The starting design was a nanobody lying across loops, strands and a helical patch of the immunity protein Imm1 from Bacillota.

Target sequence: MFINDLNCCHEYSDYEEYEQQIRQILYAGQDNEIHLYHEESTDDPCTLSILVKGRQAVVNYFSEDNEEIFASIGDLGREDDFRWQIGGNDYSVAGYQILSIEKALQCASAFFHTQEKPSCIEWEEL

Starting nanobody: QVQLVESGGGLVQAGGSLRLSCAASGSNFSRGVYGWYRQAPGKERELVAAILGGGGSTYYADSVKGRFTISRDNAKNTVYLQMNSLKPEDTAVYYCAARSALRRDPYWGQGTQVTVSS

In silico complex, binder last:
């Protein structure tokens, strides 16, 4: 499993090392953009992407070749919208997409084991 | 683009029931978040209930919990709001809205009037 964030890209084959690295990134208190994928054999591998803003996160799932794209669902009653500036990019974030960093870690953990869209949350197909 | 058409509003006595319908057309109905909003005279529009188009997640405002039920029928591309135990304070124009992570602004319907008499 590759972890590619704003600082570096490393491959982890051991789950405990992978989990500790994701936990360190999510809990660092720094804004970040994280891409998780198993293989570099294709141009667009199945990918879990995480935007981190403080203790909040937004998670996106990309199927192979980006044929299907999904956005995280948090609290459907959250109507507010945000503009997140992360790594020199602007992101429009709907409040209902926002997860805790704890929930984002659960998504990253599930993705390591299954290589599929995590089932611990609900998703909006885009 | 998405087009939304509300129906099912009307005049009802307190304690009565109504079912609102929101017919969606245009883009894929199974995508996005659908919500019912209401606006009473002199008040701001408020979210009443929401449902995930592709899933089972729902939301209800505290003022309507236990009385209103949001649901959807994917075969008919329609979102429903079942309103039971209606009160005069439920009197408002009810709007259907479609939200998406791809868009900042919701698509809005034209609204349907609900009037609850005592």
């Amino acid at each position: 499993m590759f972890i590619n964030d704003l600082n570096c890209c490393h491959e982890y084959s051991d789950y405990e090392e992978y989990e500790q690295q994701i936990r360190q990134i999510l809990y660092a208190g720094q804004d970040n953009e994280i891409h998780l994928y198993h293989e570099e054999s294709t141009d667009d591998p199945c990918t879990l992407s995480i935007l981190v803003k403080g203790r909040q996160a937004v998670v996106n799932y990309f199927s192979e070749d980006n044929e299907e794209i999904f956005a995280s669902i948090g609290d459907l009653g959250r109507e507010d919208d945000f503009r997140w500036q992360i790594g020199g990019n602007d992101y429009s974030v709907a409040g209902y997409q926002i997860l805790s960093i704890e929930k984002a870690l659960q998504c990253a953990s599930a993705f390591f084991h299954t290589q599929e869209k995590p089932s611990c949350i609900e998703w909006e197909e885009l | 683009q998405v087009q939304l058409v509300e129906s099912g509003g009307g005049l009802v006595q307190a304690g009565g029931s109504l079912r609102l319908s929101c017919a969606a057309s245009g883009s894929n109905f199974s995508r996005g978040v659908y919500g019912w909003y209401r606006q009473a005279p002199g008040k701001e529009r408020e979210l009443v209930a929401a449902i995930l188009g592709g899933g089972g997640s729902t939301y209800y405002a505290d003022s309507v919990k236990g009385r209103f039920t949001i649901s959807r029928d994917n075969a008919k591309n329609t979102v429903y709001l079942q309103m039971n135990s209606l009160k005069p304070e439920d009197t408002a124009v009810y709007y259907c809205a479609a939200r998406s992570a791809l868009r900042r602004d919701p698509y809005w319907g034209q609204g349907t009037q609900v009037t609850v008499s005592s």

With each chain numbered sequentially, rather than by an antibody scheme, R31 of CDR1 formed a salt bridge with target E125. CDR2 lay against target I73, L76 and E122, CDR3 reached target Y96, E124 and L126, and framework residues Y37 and L47 met target E79. All structures and effects described here came from comparing computed models of the interface, not from measurement. Each mutant was built on the working design, the best found up to that point.

The binder was first altered by V33Y, and its predicted grip loosened greatly. The CDR1 valine had rested against target L76 and Y96, whereas the mutant could not be placed reliably. The space was probably too small for a tyrosine ring, and valine stayed.

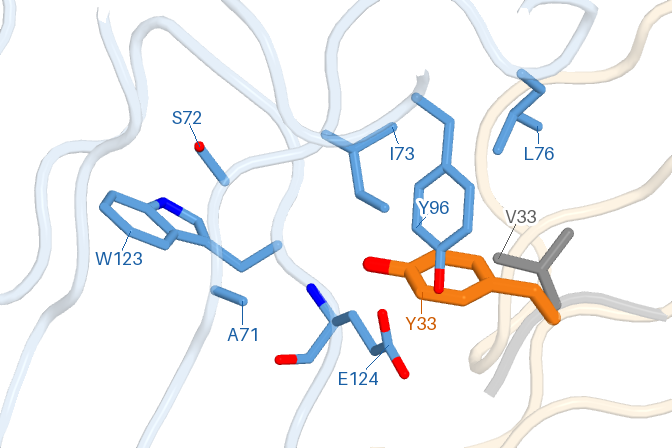
V33Y on the earlier pose, with the old side chain gray, the new one orange and target residues, including L76 and Y96, blue. Dashes in these pictures mark polar contacts in a single prediction; the text follows the consensus of the predictions, so the two can differ.

Combining R31Y with L52W left predicted affinity about level. Y31 gave up the arginine's salt bridge to target E125 and hydrogen bond to the L126 backbone. W52 kept the leucine's contacts and added target L76, while binder R104 paired with target D81. Gains may have offset losses, and neither substitution was kept.

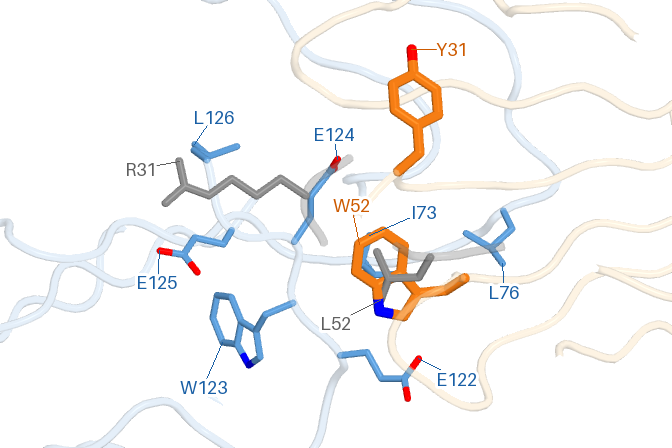
R31Y and L52W beside target I73, L76, E125 and L126.

In mutant Y59Q/R99F, modelled binding was sharply diminished. Binder Y59 had covered target L76 and G77, and R99 had touched target Y96 and hydrogen-bonded to the L76 backbone. No credible complex remained to show which loss mattered more.

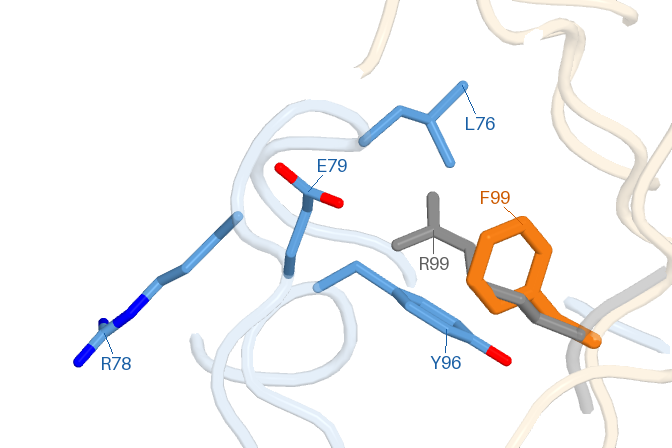
R99F on the earlier pose, near target L76, E79 and Y96.

Following R99Y and A101G, expected binding was greatly reduced, and the pose became uncertain. Binder A101 had touched target Q97 and bonded through its backbone to Y96 and E124. Glycine may have slackened this part of CDR3, or the missing positive charge at 99 may have been responsible.

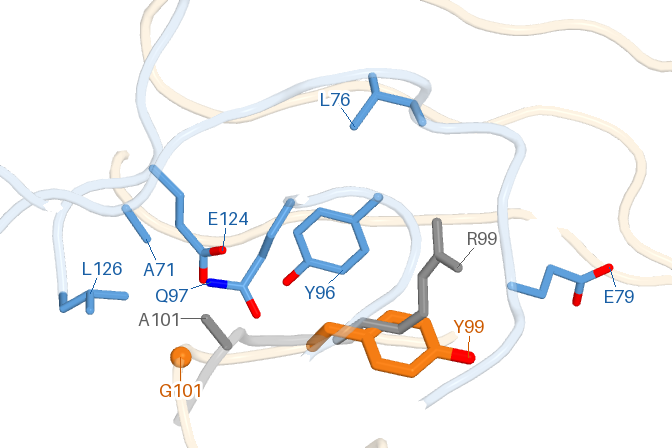
R99Y and A101G on the earlier pose, with target Y96, Q97 and E124.

The modelled complex suggested that G56N tightened binding. The glycine had only grazed target E122, but N56 formed a backbone hydrogen bond to it, perhaps because a less flexible residue steadied CDR2. Binder R99 also gained contact with target E79, while R31 let go of target L126. This mutant became the working design.

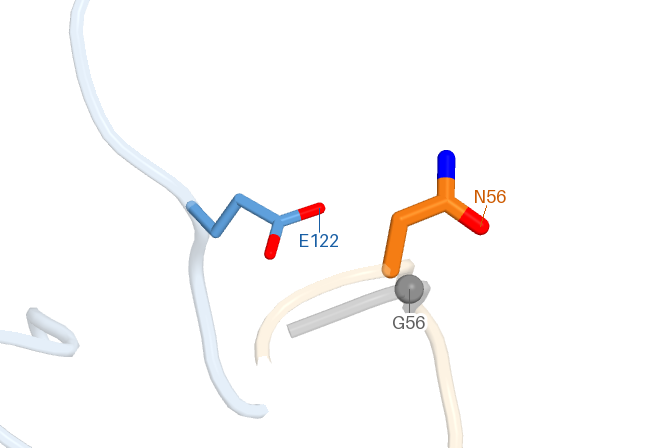
G56N beside target E122.

Variant I51T showed essentially no change in predicted affinity. Both side chains merely brushed target L76, so the added polarity probably had little to act on. Binder R99 lost its packing against target E79, and isoleucine was retained.

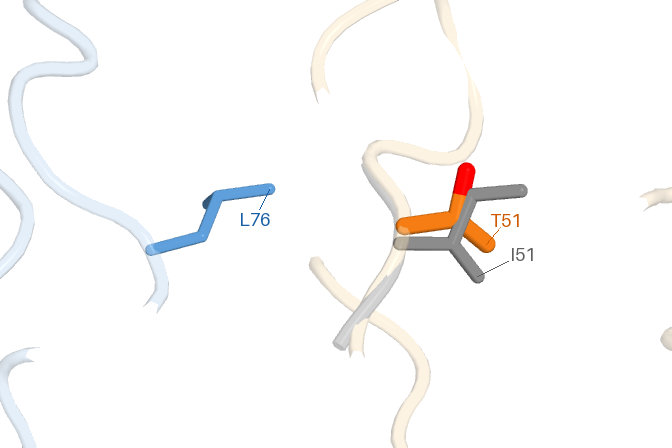
I51T near target L76.

With S57L and L102S, the computed grip stayed much as it was. L57 exchanged the serine's hydrogen bonds to target E122 for packing against I73 and E122, apparently an even trade, although binder N56 also lost its bond. S102 still touched target L126. The pair was not carried forward.

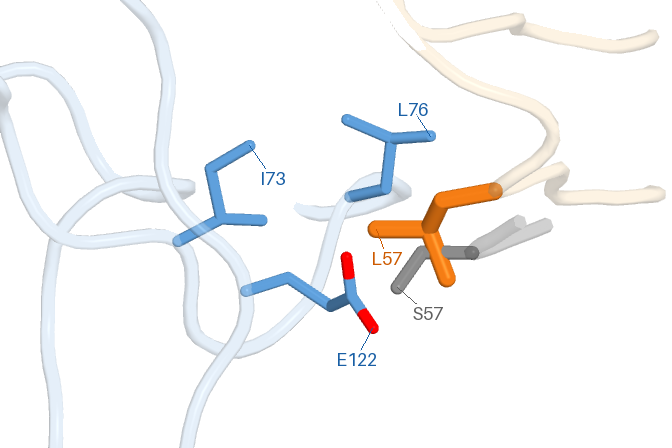
S57L among target I73, L76 and E122.

Together, G55Q, R99N and A101D brought a large loss of predicted affinity, with no dependable pose. In the working design, R99 now bonded to the backbone of target E79 and formed a salt bridge with D81, which neutral asparagine could not reproduce. Aspartate at 101 would also put a like charge near target E124, though no single cause was isolated.

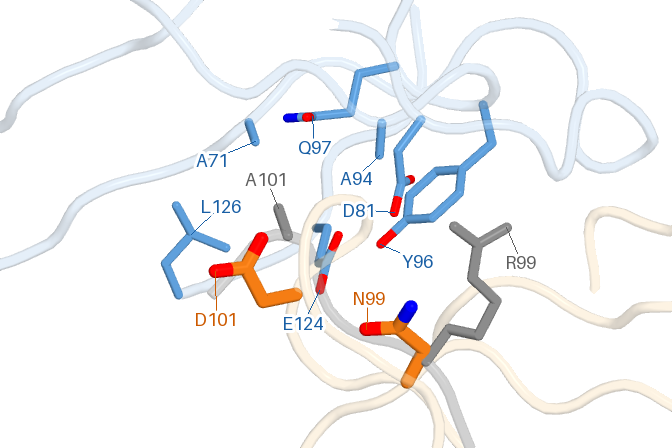
R99N and A101D on the earlier pose, with target D81, Y96 and E124.

In mutant G55N, modelled binding was diminished. N55 gained a hydrogen bond to target E122, which glycine had scarcely reached, but binder N56 and S57 lost their backbone bonds to that residue and L52 its packing there. Similar losses had been tolerated in S57L/L102S, so the cost may instead have reflected a turn that needed glycine's flexibility.

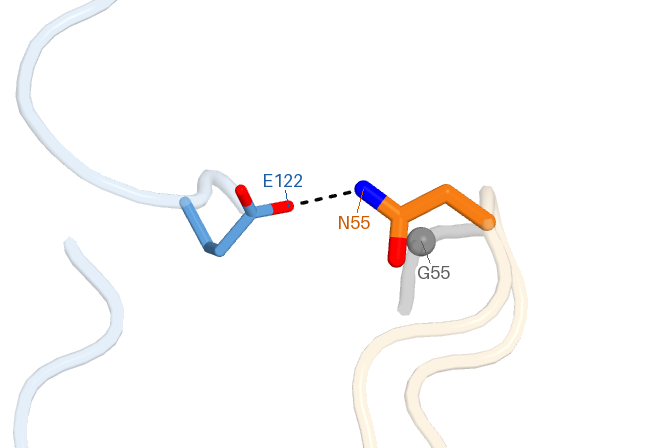
G55N beside target E122.

After Y59N and R99N, expected binding fell steeply, and no convincing complex emerged. The pair removed both the ring lying on target L76 and G77 and the charge facing target D81. Short, neutral asparagine was presumably a poor replacement for one or both.

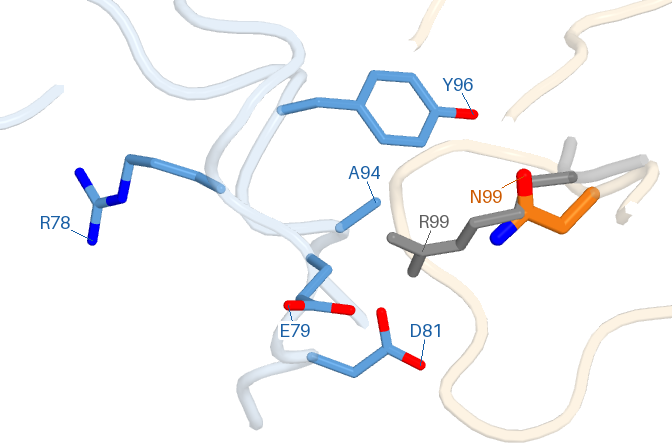
R99N on the earlier pose, near target E79, D81 and Y96.

Modelling indicated that G55L, S57H and Y59F together loosened binding severely, leaving the pose undefined. The binder lost a flexible glycine, the serine hydroxyl beside target E122 and the hydroxyl of the ring on target L76 and G77. Crowding in CDR2 was a possible cause, but the three effects could not be separated.

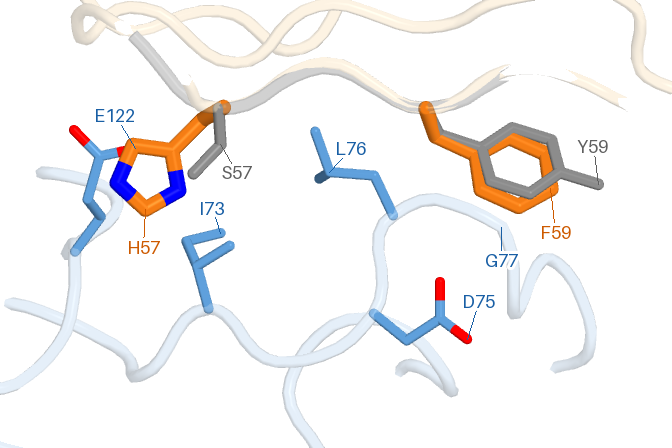
S57H and Y59F on the earlier pose, with target L76, G77 and E122.

Variant R99K/R104L showed a gain in predicted affinity. K99 preserved the salt bridge to target D81 and the contact with Y96. Where R104 had hardly met the target, L104 settled against its D81, S92, V93 and A94. This new packing by a nonpolar side chain plausibly outweighed hydrogen bonds lost at binder positions 56, 99 and 100, although neither substitution was tested alone. Both entered the working design.

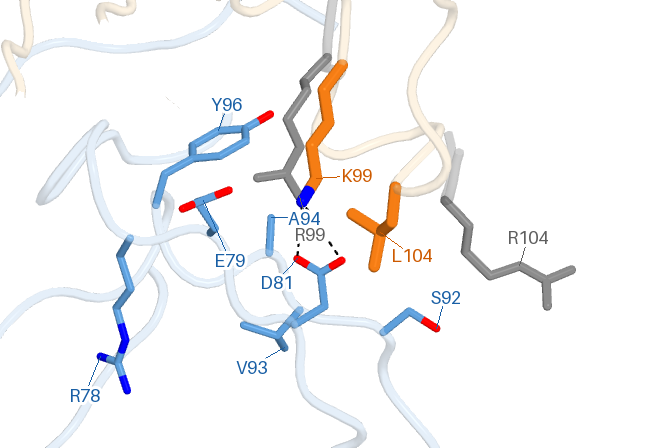
R99K and R104L with target D81, S92, V93, A94 and Y96.

The binder was next altered by S57L, Y59R and L102I, and its predicted grip weakened greatly. The original residues had met target E122, L76/G77 and L126, respectively; the mutant had no trustworthy pose. Because S57L had been tolerated in another combination, suspicion fell on the lost ring at 59 or the altered branching at 102.

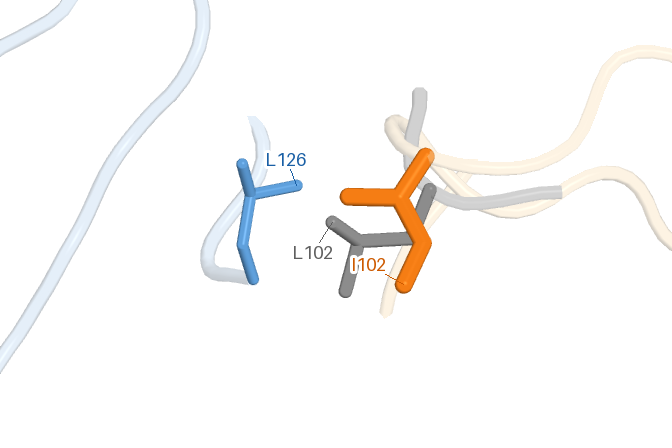
L102I on the earlier pose, beside target L126.

L102E alone caused a large loss of computed affinity. Leucine had leaned on target L126, whereas glutamate found no lasting partner. The pose shifted, and binder R31 lost its hold on target E125 and L126. A carboxylate was probably unwelcome beside a leucine in such an acidic stretch.

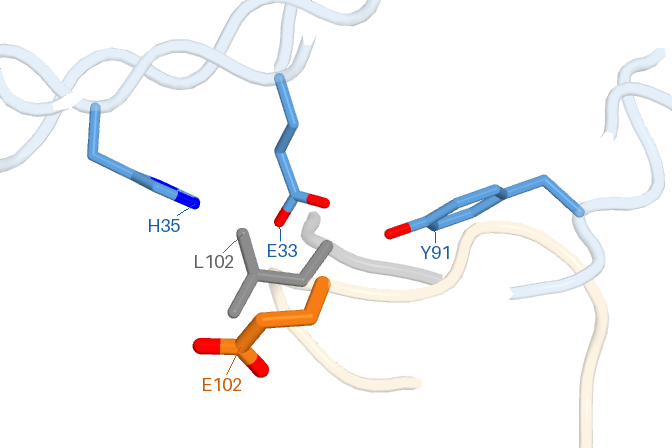
L102E with the old binder laid onto the new pose, near target E33, H35 and Y91.

In mutant A50R/G53M/G54S, modelled binding was enhanced. R50 reached far enough to lie against target L76 and hydrogen-bond to its backbone, where alanine had made only a glancing contact. S54 added bonds to the backbone of target W123 and E125, and binder Y37 engaged target E79, though V33 lost contact with target L76. M53, like the glycine before it, made no persistent contact. The new hydrogen bonds offered the likeliest explanation, and all three substitutions joined the working design.

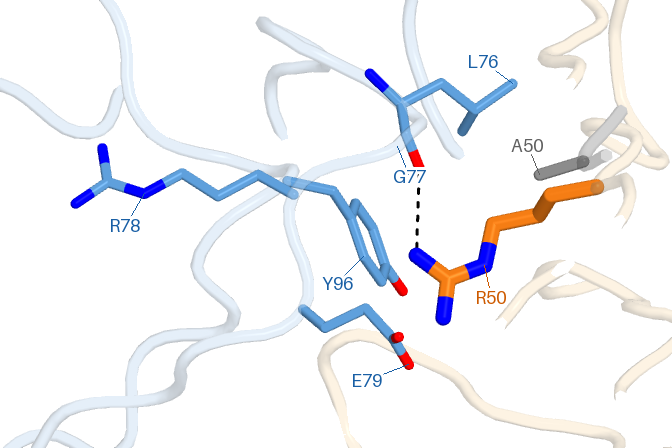
A50R beside the target loop from L76 to E79.

Following S54F and K99R, expected binding was much reduced. R99 kept the lysine's contacts with target D81 and Y96, but F54 forfeited the serine's hydrogen bonds and only skimmed target W123. The exchange of a small hydroxyl for a bulky ring was therefore the more probable cause.

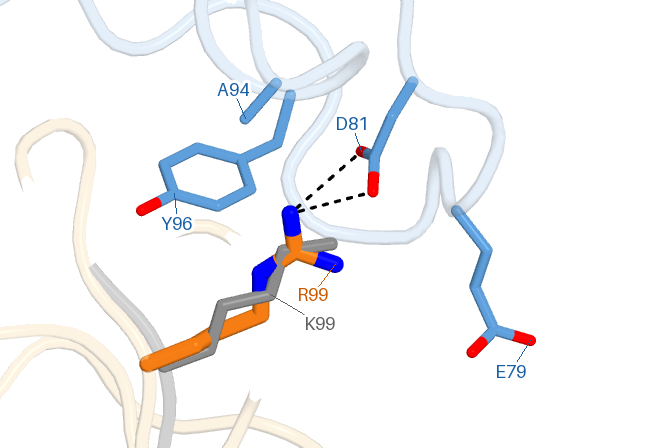
K99R with target E79, D81 and Y96.

The models suggested that G32N, R50M and N56Y loosened binding drastically, with no reliable placement on the target. Methionine could not donate the arginine's hydrogen bond to the target L76 backbone. Larger residues at 32 and 56, previously at the fringes of target E124 and E122, may also have disturbed the loops.

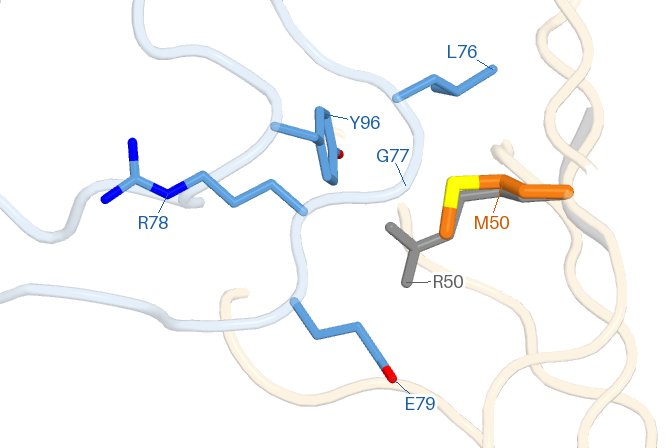
R50M on the earlier pose, near target L76, G77 and E79.

Variant N56D showed no appreciable change in predicted affinity. By this stage N56 made only marginal contact with target E122, as did the aspartate, which may explain why the added charge was tolerated. Asparagine was retained.

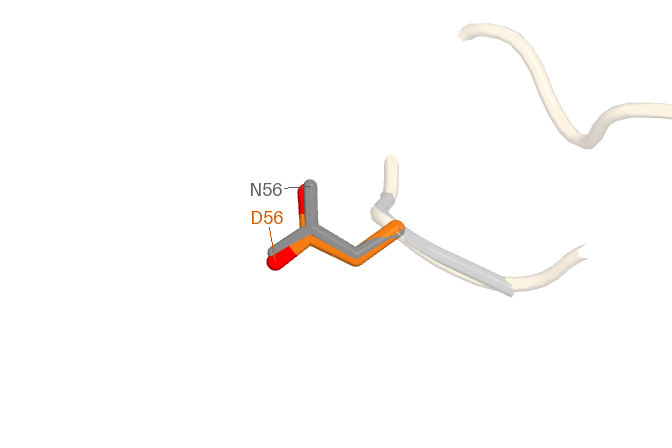
N56D, with no target residue close enough to be drawn.

The best design overall carried A50R, G53M, G54S, G56N, R99K and R104L. It had a confidently modelled interface and was predicted to bind far better than the starting nanobody.

Final sequence: QVQLVESGGGLVQAGGSLRLSCAASGSNFSRGVYGWYRQAPGKERELVARILMSGNSTYYADSVKGRFTISRDNAKNTVYLQMNSLKPEDTAVYYCAAKSALRLDPYWGQGTQVTVSS

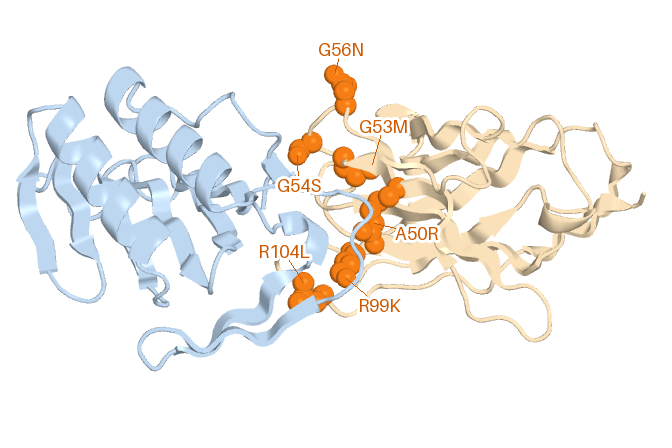
The final complex, with the target pale blue, the binder pale orange and side chains that differ from the start as orange spheres.

The predictions favored a binder that met this acidic surface with positive charges and hydrogen-bond donors: R31 at target E125, K99 at target D81, Y37 at target E79, and R50 and S54 at exposed target backbone. Packing surrounded these polar contacts, with binder L47 and Y59 on the target loop from L76 to E79, L52 on target I73, L102 on target L126 and L104 on the target strand from S92 to A94. Small residues suited binder positions 33 and 101, next to target Y96, and glycine suited position 55.

Single substitutions argued against tyrosine at binder position 33, asparagine at 55 and glutamate at 102. Combined substitutions argued, less directly, against removing the positive charge at 99, replacing the tyrosine at 59 or putting a bulky ring at 54.